The binder covers a stretch of β-strands and neighbouring loops on a bacterial aminomethyl transferase family protein. The strands present hydrophobic side chains among threonines and charged residues, while one loop carries isoleucines and a methionine beside a pair of aspartates. The binder itself is a helical minibinder of 82 residues.

Target sequence: MSDATRKMAAETPLLALHKRAGATVATWFGCALPDTFGDWQAEYRAARENVALIDKNYRMYLRFTGPDRVRYLNAILTNNIKDLTAGDGVVSLFLNPQGRIQAEIETYATTDSLFCVSYAMVREMLVPALDKFIIMDDVTLTDETDTFGTVALEGPNAAEIAKKLTSINLSDLKDLSFQETAVAGISCAMTKRSPGGVAGAEFLSTREDLPRLWKVLREAVESAGGAPTGYKALNALRLEQGIPWFGYDFGDKQIPHEAGLQDSHISYTKGCYTGQEIVERVRSRGHVNRVRVLAKFDSAEAPPAGTALMADGKEAGHVTRASFSPALQTAIGMAYVRREKSGPASELSFSSGTVTVITSPLSDS

Starting binder sequence: GDDDDDSYNSFFSAEAAVRRAARRSGRRSSSSGPNSVEIFRLSQRAPKLRRLLSEMSDKNSPEYQALRSALDAVEAELAALQ

Structure prediction before any mutation:
Amino acid sequence: MSDATRKMAAETPLLALHKRAGATVATWFGCALPDTFGDWQAEYRAARENVALIDKNYRMYLRFTGPDRVRYLNAILTNNIKDLTAGDGVVSLFLNPQGRIQAEIETYATTDSLFCVSYAMVREMLVPALDKFIIMDDVTLTDETDTFGTVALEGPNAAEIAKKLTSINLSDLKDLSFQETAVAGISCAMTKRSPGGVAGAEFLSTREDLPRLWKVLREAVESAGGAPTGYKALNALRLEQGIPWFGYDFGDKQIPHEAGLQDSHISYTKGCYTGQEIVERVRSRGHVNRVRVLAKFDSAEAPPAGTALMADGKEAGHVTRASFSPALQTAIGMAYVRREKSGPASELSFSSGTVTVITSPLSDS
Amino acid sequence: GDDDDDSYNSFFSAEAAVRRAARRSGRRSSSSGPNSVEIFRLSQRAPKLRRLLSEMSDKNSPEYQALRSALDAVEAELAALQ
């Protein structure tokens, strides 16, 4: 409708540094981020065989303080906030009353606050929406998006590099737990993240320290045989790992069960939250009509988002996001398909050939 | 869990967050006192309660009276802490 003047897309605070390193830039998660640092398939191989250094500055950060903060967030978000202890985190959804996904939110407990991580592209919707629920509860919401940034290590050597830099063994931590530490004298919070079972750590620092943190991590990563990794390579890797991305493979057109998030993002034992009626209705009735799947395409050219998938002469699904997969040597992607076509080995067609539903994630051969 | 690393020196504490917020706004002194976190919190809460009250048309409703009472308590506590 009214798009005569658009604000510039958000950009990582590291953008100038990436450009000096030769990065090409593209929009990912509504933000200007490195698409490649050169050869995206070399980055893919370094990440898969060693370690990726990742700029995660497509995020927003919120802090909740006050004595009612736990009750407040537990009544809004889909996962169990009530039982979080300091140093731990959980991933949740924020739903509208019709059960549609509005945001994916990680919530971490400190001794005196709850710290939330989400996507900057929903900040203008999410901050007012959460603030609206603060009426009688003694809670203060503070937007810390401009204060912090995040960089990450992911891959087989991530744990070794993290231990060298911090003296912390990632194997001693559970997923979504964090510890405060320092990297080359830079204060940060290190969170264990193991997406798809791949070792990983995220480092949150102030934005002032973030360029130096990136440089220290880059030196360590490159010395170990890893690489700074652009989002073109990351998209291929995460698809092979079966990891859906908010804003790509799920968002405000889905309820959690359609996206397959019911086990990881929802507590069924926590008490009431916004949108729960729809979630419980689906749980009690046993299924949804369309589900997210991982699929391979019989073409090396990745189909665009929205590509229709056909079965029995009728539209039966659509592609959300795809990439060429070096592991498969053909295109891989996620799609929503009719439930009857969602089992492994199910075949559908698209304009350029056949698409086959596959087991997620891919196994290494 | 056990929170042995909980201290006023924490990078991630509410007190550290208040100090960072004060630097961004240019405020001094009140960001470092023993009540700094509570003063900051209540200072953010009071304007919101005033806004909610200003948006209500029925000033005799139980909802209005509850918000009025909450605002009065917040303002009294701020006065006592400062």
């Amino acid at each position: 409708m009214s798009d005569a003047t658009r604000k510039m897309a958000a950009e990582t605070p590291l953008l100038a540094l990436h450009k000096r390193a030769g990065a090409t830039v593209a929009t990912w998660f509504g933000c200007a981020l490195p698409d490649t640092f050169g050869d995206w398939q070399a980055e893919y191989r370094a990440a898969r065989e060693n370690v990726a250094l990742i700029d995660k500055n497509y995020r927003m950060y919120l802090r909740f303080t006050g004595p009612d903060r736990v009750r407040y967030l537990n009544a809004i978000l889909t996962n169990n906030i009530k039982d979080l202890t300091a140093g731990d985190g959980v991933v949740s959804l924020f739903l509208n009353p019709q059960g549609r996904i509005q945001a994916e939110i990680e919530t971490y407990a400190t001794t005196d606050s709850l710290f939330c991580v989400s996507y900057a592209m929903v900040r203008e919707m999410l901050v007012p929406a959460l603030d609206k629920f603060i009426i009688m509860d003694d809670v203060t919401l503070t937007d810390e998006t401009d204060t912090f940034g995040t960089v990450a290590l992911e891959g087989p050597n991530a744990a070794e590099i993290a231990k060298k830099l911090t003296s912390i063994n990632l194997s001693d931590l559970k997923d979504l737990s964090f510890q405060e530490t320092a990297v080359a004298g830079i204060s940060c919070a290190m969170t264990k993240r193991s997406p798809g079972g791949v070792a990983g750590a995220e480092f949150l620092s102030t934005r002032e320290d973030l360029p130096r943190l990136w440089k220290v991590l880059r030196e360590a990563v490159e010395s170990a045989g890893g690489a700074p990794t652009g989002y073109k390579a990351l998209n291929a890797l995460r698809l092979e790992q079966g990891i859906p991305w908010f804003g790509y493979d799920f968002g405000d057109k889905q309820i959690p069960h359609e996206a397959g998030l019911q086990d990881s993002h929802i507590s069924y034992t926590k008490g009431c939250y916004t949108g729960q009626e729809i979630v419980e209705r689906v749980r009690s009735r046993g299924h949804v009509n369309r589900v997210r799947v991982l699929a391979k395409f019989d073409s090396a050219e990745a189909p665009p988002a929205g590509t229709a998938l056909m079965a029995d002469g009728k539209e039966a699904g659509h592609v959300t996001r795809a990439s060429f997969s070096p592991a498969l040597q053909t295109a891989i992607g996620m799609a929503y398909v009719r439930r009857e076509k969602s089992g492994p080995a199910s075949e559908l067609s698209f304009s350029s050939g056949t698409v086959t539903v596959i087991t997620s994630p891919l196994s290494d051969s | 869990g056990d929170d042995d690393d909980d201290s006023y020196n924490s990078f991630f504490s509410a007190e550290a967050a208040v100090r960072r917020a004060a630097r961004r706004s240019g405020r001094r002194s009140s960001s470092s006192g023993p009540n700094s976190v509570e003063i900051f919190r209540l200072s953010q809460r009071a304007p919101k309660l005033r806004r909610l009250l200003s948006e209500m048309s029925d000033k005799n409703s139980p909802e209005y009276q509850a918000l009025r009472s909450a605002l009065d308590a917040v303002e009294a506590e701020l006065a006592a802490l400062q």

At the start, the binder's loop residues Phe11 and Phe12 lie on the strands, and its third and fourth helices meet the target segment from Asp131 to Thr140. Each candidate is made from, and compared with, the baseline, meaning the best design so far. All structures and outcomes here are computed predictions, and real binding may differ.

The first candidate is F11D+K48M+R51F+A70M. Binder Phe11 rests against target Phe148, Cys188 and Leu204, among others. Lys48 and Arg51, in the binder's third helix, form salt bridges with target Asp131, and Ala70, in the fourth, grazes target Met136. The combination is predicted to be strongly deleterious. It has no reliable placement on the target, so its new contacts cannot be read. Putting a charge on a hydrophobic patch and removing salt bridges are both plausible costs, but this candidate cannot separate them.

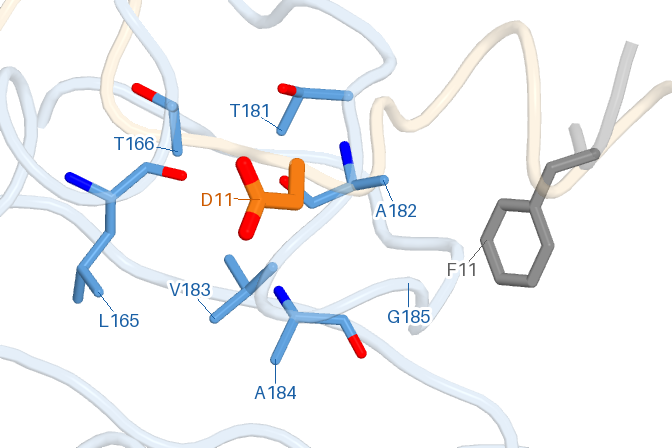
F11D, overlaid on the baseline pose, with the old side chain in gray, the new one in orange and target residues, including Leu165, Thr181 and Val183, in blue. The close-ups each come from a single predicted structure, whose polar contacts are dashed; the text goes by what most predictions agree on, which may be fewer bonds.

Next comes A14V+F40M+L52K+L67I. Ala14, in the binder's second helix, touches target Asp112 and hydrogen-bonds to it through the backbone, and binder Phe40 brushes target Thr142. Binder Leu52 and Leu67 sit against target Ile135 and Met136, respectively. These edits are predicted to be deleterious, and the binding mode becomes uncertain. Lysine may be a poor partner for an isoleucine, and β-branched valine and isoleucine generally suit helices less well than the residues they replace, though no single edit can be blamed.

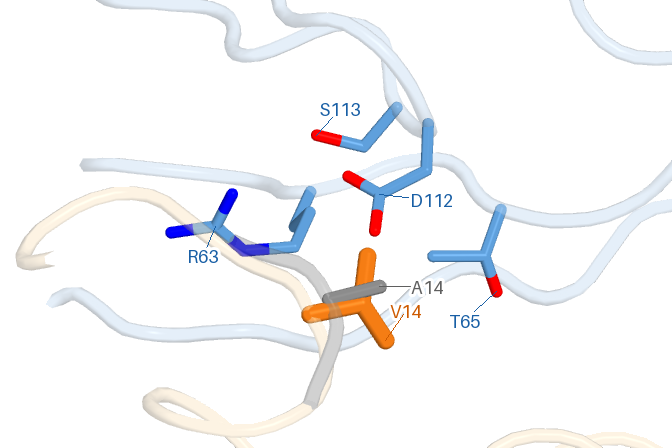
A14V, with target Arg63, Thr65, Asp112 and Ser113.

In D3E+S10P+A66Y+A70I, binder Asp3 has no lasting target contact to give up, whereas loop residue Ser10 hydrogen-bonds to target Glu180. In the fourth helix, Ala66 rests on target Met136 and Ala70 just reaches it. The predicted effect is deleterious, with no dependable pose. Proline removes a hydroxyl and restricts the loop backbone, and the larger helix residues might crowd the methionine; either could contribute.

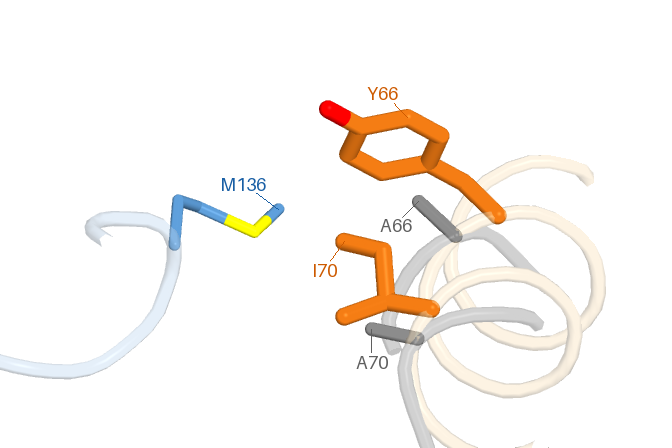
A66Y+A70I, with target Met136.

F12L changes a binder loop residue whose ring lies against target Thr110, Phe115, Phe178, Glu180 and Leu204, and whose backbone hydrogen-bonds to target Arg63 and Glu180. The edit is predicted to be beneficial and enters the baseline. Leu12 keeps the backbone bonds and packs against target Thr110, Phe115, Phe148 and Phe178. The site evidently does not need an aromatic ring, and a smaller hydrophobic side chain may settle more easily among the target's own rings.

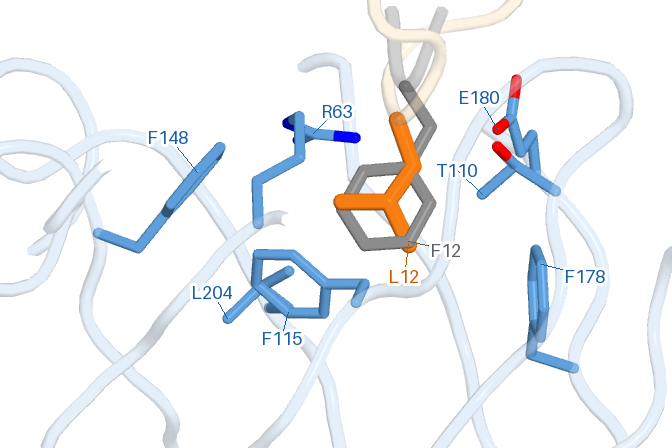
F12L, with target Arg63, Thr110, Phe115, Phe148, Phe178, Glu180 and Leu204.

F11L makes the same substitution one position earlier. Binder Phe11 now spans target Phe148, Glu180, Ser187 to Ala189 and Leu204 to Thr206, with a backbone hydrogen bond to Glu180. Here leucine is predicted to be strongly deleterious, and the binder can no longer be placed with confidence. The likely lesson is that this broad patch needs the reach or flat face of a ring, and that hydrophobicity alone is insufficient.

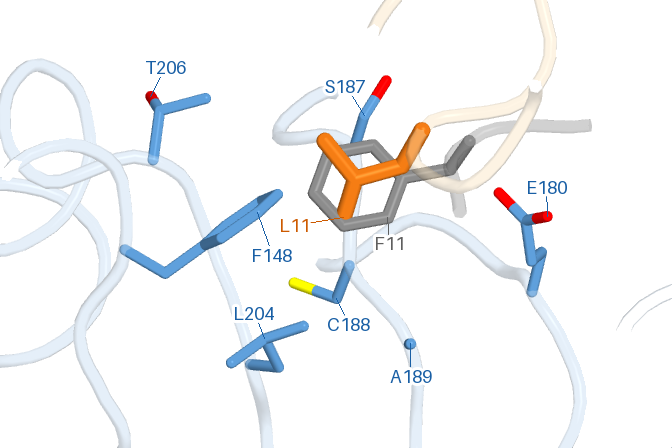
F11L, with target Phe148, Glu180, Ser187, Cys188, Ala189, Leu204 and Thr206.

L67D alters the binder's fourth helix, where Leu67 leans on target Ile135 and Met136. The prediction is a strongly deleterious change, without a well-defined complex. Aspartate is short and charged, so it probably cannot cover these nonpolar side chains and would pay to shed water beside them. It may also weaken the helix.

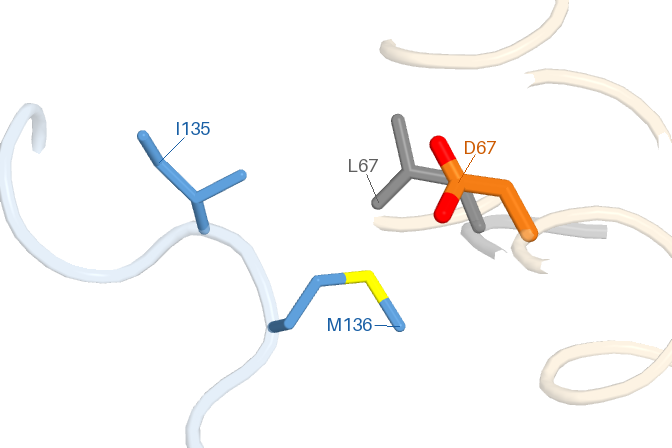
L67D, with target Ile135 and Met136.

The candidate N9K+A17S+S29T+R41H involves two binder loop residues, Asn9 and Ser29, that make no steady contact. Binder Ala17 touches target Arg63, while Arg41, in the third helix, lies along target Thr65, Gly66 and Thr140 and forms a salt bridge with Asp138. Together the edits are predicted to be beneficial, and all four are carried forward. Ser17 hydrogen-bonds to target Arg63 and Glu144. His41 keeps a backbone bond to target Thr140, packs against Gly66 and Val139, and makes side-chain hydrogen bonds to Asp138 and Thr140. Lys9 only skims target Glu180, Thr29 stays free, and the unedited binder Tyr8 gains packing against the target. The new hydrogen bonds are a reasonable explanation on so polar a surface, but each edit's share is unknown.

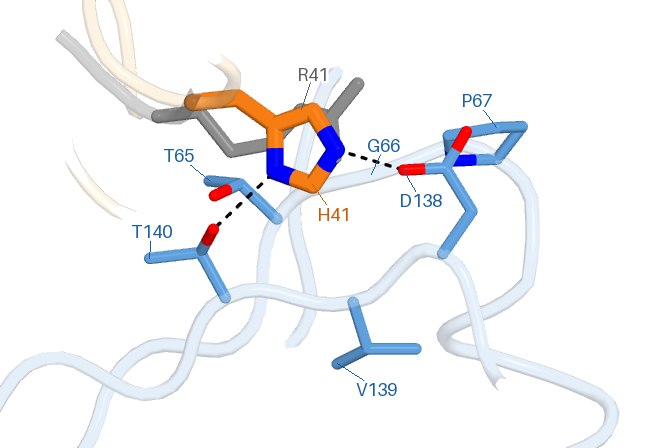
R41H, with target Thr65, Gly66, Pro67, Asp138, Val139 and Thr140.

F11L+S13N replaces the binder ring that covers target Phe148 and Leu204, along with loop residue Ser13, which lightly touches target Arg63, Thr110, Asp112 and Glu180. This pair is predicted to be strongly deleterious, and no trustworthy pose emerges. The result matches F11L alone, so it says little about asparagine at position 13.

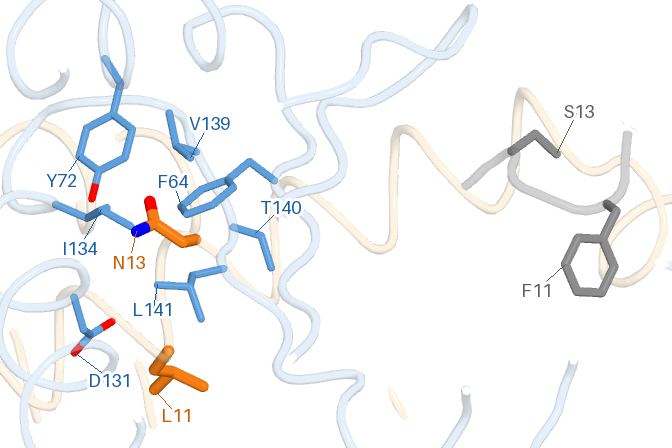
F11L+S13N, overlaid on the baseline pose, with target residues including Phe64, Tyr72, Asp131 and Ile134.

F11M+S13E+R45G+A70L changes the same two loop residues, plus binder Arg45, which forms a salt bridge with target Asp138, and binder Ala70, at the edge of target Met136. It too is predicted to be strongly deleterious, leaving the contacts unresolved. Loss of the ring is again a suspect, but so are a new negative charge near target carboxylates and a glycine that removes a salt bridge and may loosen the third helix.

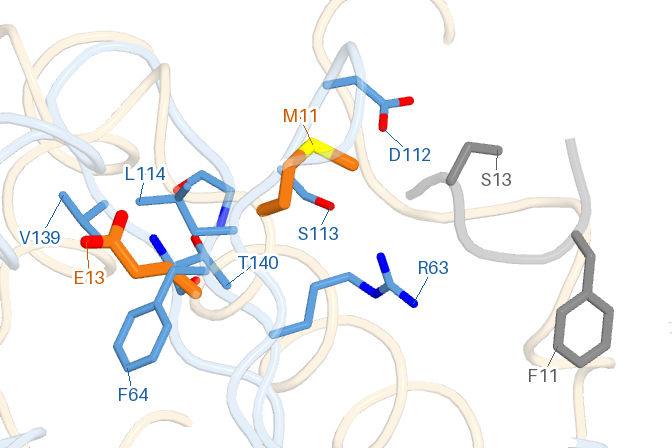
F11M+S13E, overlaid on the baseline pose, with target residues including Arg63, Thr65, Asp112 and Thr140.

S13T adds a methyl group to the binder serine that skirts target Arg63, Thr110, Asp112 and Glu180. On this baseline it is predicted to be strongly deleterious, and the binder's position becomes unclear. The serine's faint contacts do not explain so large an effect.

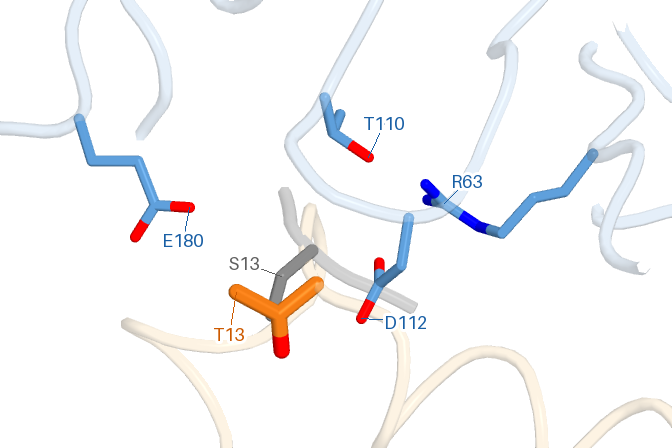
S13T, with target Arg63, Thr110, Asp112 and Glu180.

E15M falls in the binder's second helix, where Glu15 hydrogen-bonds to target Asp112 through its backbone. Methionine is predicted to be strongly deleterious and yields no reliable pose. It could in principle make the same backbone bond, so the contacts leave the cause open.

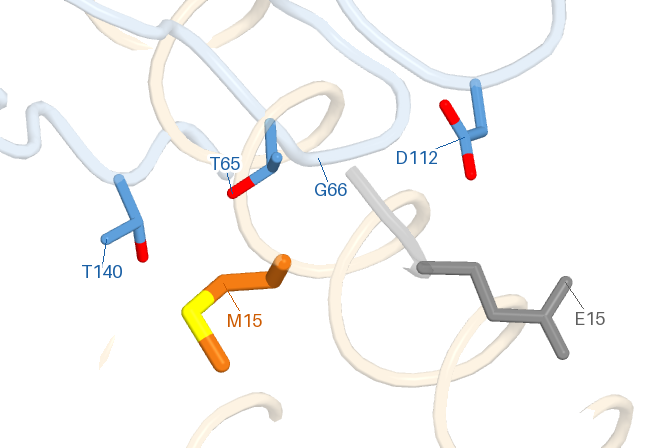
E15M, overlaid on the baseline pose, with target Thr65, Gly66, Asp112 and Thr140.

Y8R replaces a tyrosine in the binder's first helix that lies against target Glu180, Thr181, Ala182 and Ser187. The change is predicted to be beneficial and joins the baseline. Arg8 makes no persistent target contact, and binder Leu12 loses a contact with target Ala189. The contacts do not account for the gain, a reminder that more touching need not mean a better prediction.

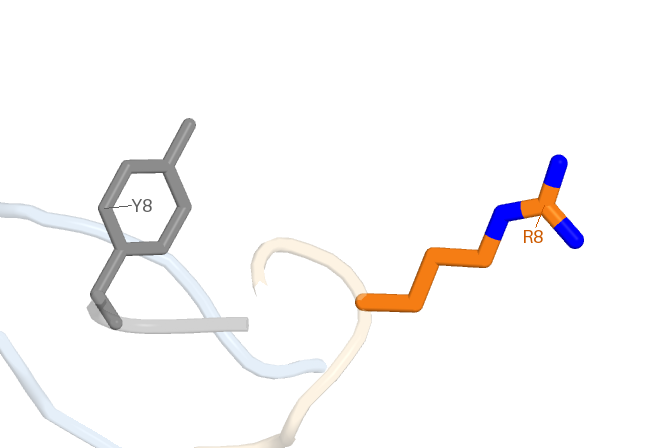
Y8R, with the earlier binder overlaid on the new pose and no target residue near enough to draw.

In Q44K+E77R, Gln44 of the binder's third helix rests on target Thr140, and Glu77 of the fourth has no steady target partner. The pair is predicted to be beneficial, and both edits are kept. Lys44 still rests on Thr140, Arg77 remains unengaged, and binder Phe40 now packs against target Thr142. Both edits make the binder more positive, which may suit the acidic stretch around target Asp138, although neither forms a salt bridge with the target and neither is tested alone.

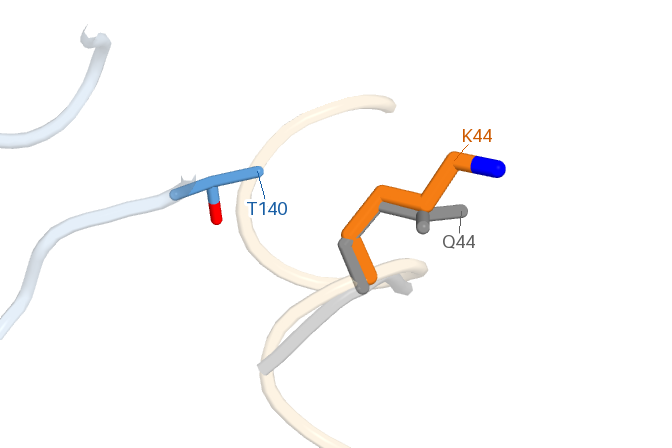
Q44K, with target Thr140.

S13T now returns on a baseline that has gained Y8R+Q44K+E77R, with binder Ser13 lightly touching target Arg63, Thr110, Thr111, Asp112 and Glu180. This time it is predicted to be neutral, and serine stays. Thr13 makes similar glancing contacts and also reaches target Ser113, while binder Leu67 picks up target Ile135. The contrast with the earlier S13T suggests that an edit's effect can depend on the rest of the sequence, or on variability in the prediction.

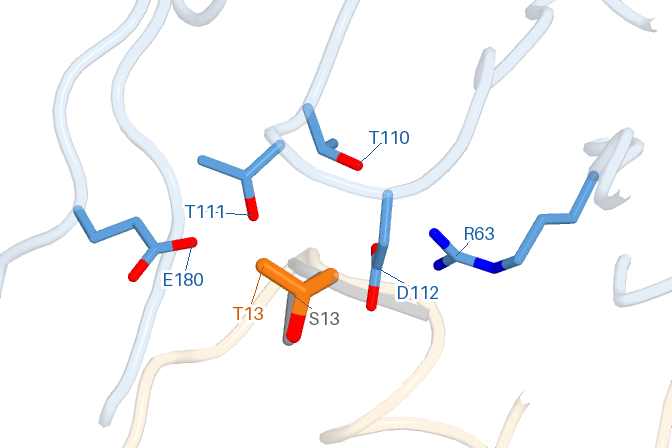
S13T, with target Arg63, Thr110, Thr111, Asp112 and Glu180.

S10N exchanges the binder loop serine that hydrogen-bonds to target Glu180. The predicted effect is neutral, so the baseline stands. Asn10 only grazes Glu180. Elsewhere, binder Arg8 and Leu67 gain packing, binder Arg20 and Phe40 lose some, and binder Glu15 comes near the like-charged target Asp112. The serine's hydrogen bond appears dispensable, or else its loss is offset by these shifts.

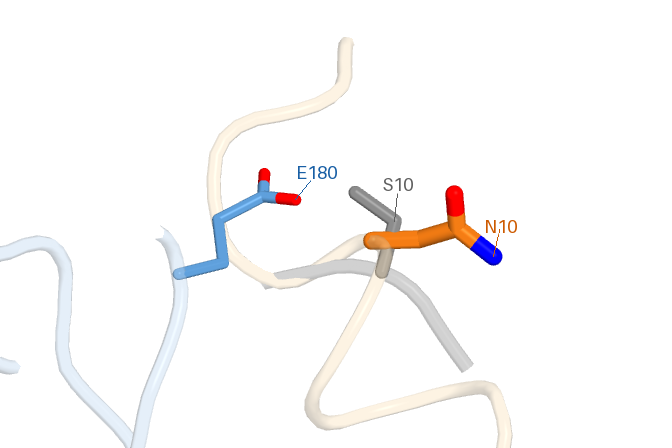
S10N, with target Glu180.

S30T affects a binder loop residue with no regular contact with the target. It is predicted to be neutral and is not retained. Thr30 likewise stays off the interface, which probably explains the indifference, although binder Leu67 again picks up target Ile135.

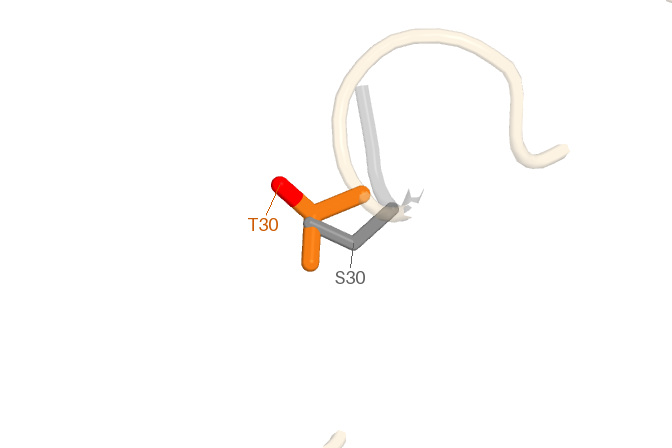
S30T, with no target residue near enough to draw.

The best design overall carries Y8R+N9K+F12L+A17S+S29T+R41H+Q44K+E77R. Relative to the start, this set is predicted to be strongly beneficial, and the interface is modelled with confidence.

Final binder sequence: GDDDDDSRKSFLSAEASVRRAARRSGRRTSSSGPNSVEIFHLSKRAPKLRRLLSEMSDKNSPEYQALRSALDAVEARLAALQ

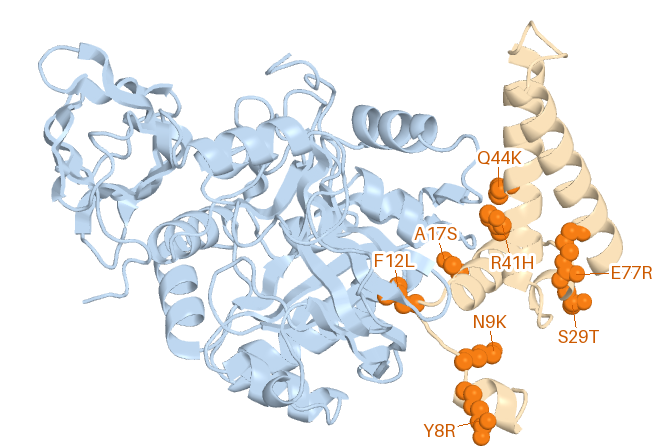
The final complex, with the target in pale blue, the binder in pale orange and side chains that differ from the start as orange spheres.

Against this target, the predictions favor a binder loop with phenylalanine at 11 and leucine at 12, covering the hydrophobic surface around target Phe115, Phe148, Phe178 and Leu204 while its backbone bonds to target Arg63 and Glu180. In the favored design, the second helix adds backbone bonds from Ala14 and Glu15 to target Asp112 and a hydrogen bond from Ser17 to target Glu144. The third helix offers polar and positive side chains: His41 and Arg45 to target Asp138, Lys44 to target Thr140, and Lys48 and Arg51 to target Asp131. Nonpolar binder Leu52, Ala66 and Leu67 cover target Ile135 and Met136. The evidence is firmest at binder positions 11, 12 and 67, since most helix positions change only in groups.

The predictions argue against replacing binder Phe11, even with leucine, against aspartate at 67 and, for unclear reasons, against methionine at 15. More tentatively, they discourage removing the third helix's salt bridges or adding bulk beside target Met136. Arginine is preferred to tyrosine at binder position 8, conservative edits at 10 and 30 are tolerated, and serine remains the safer choice at 13.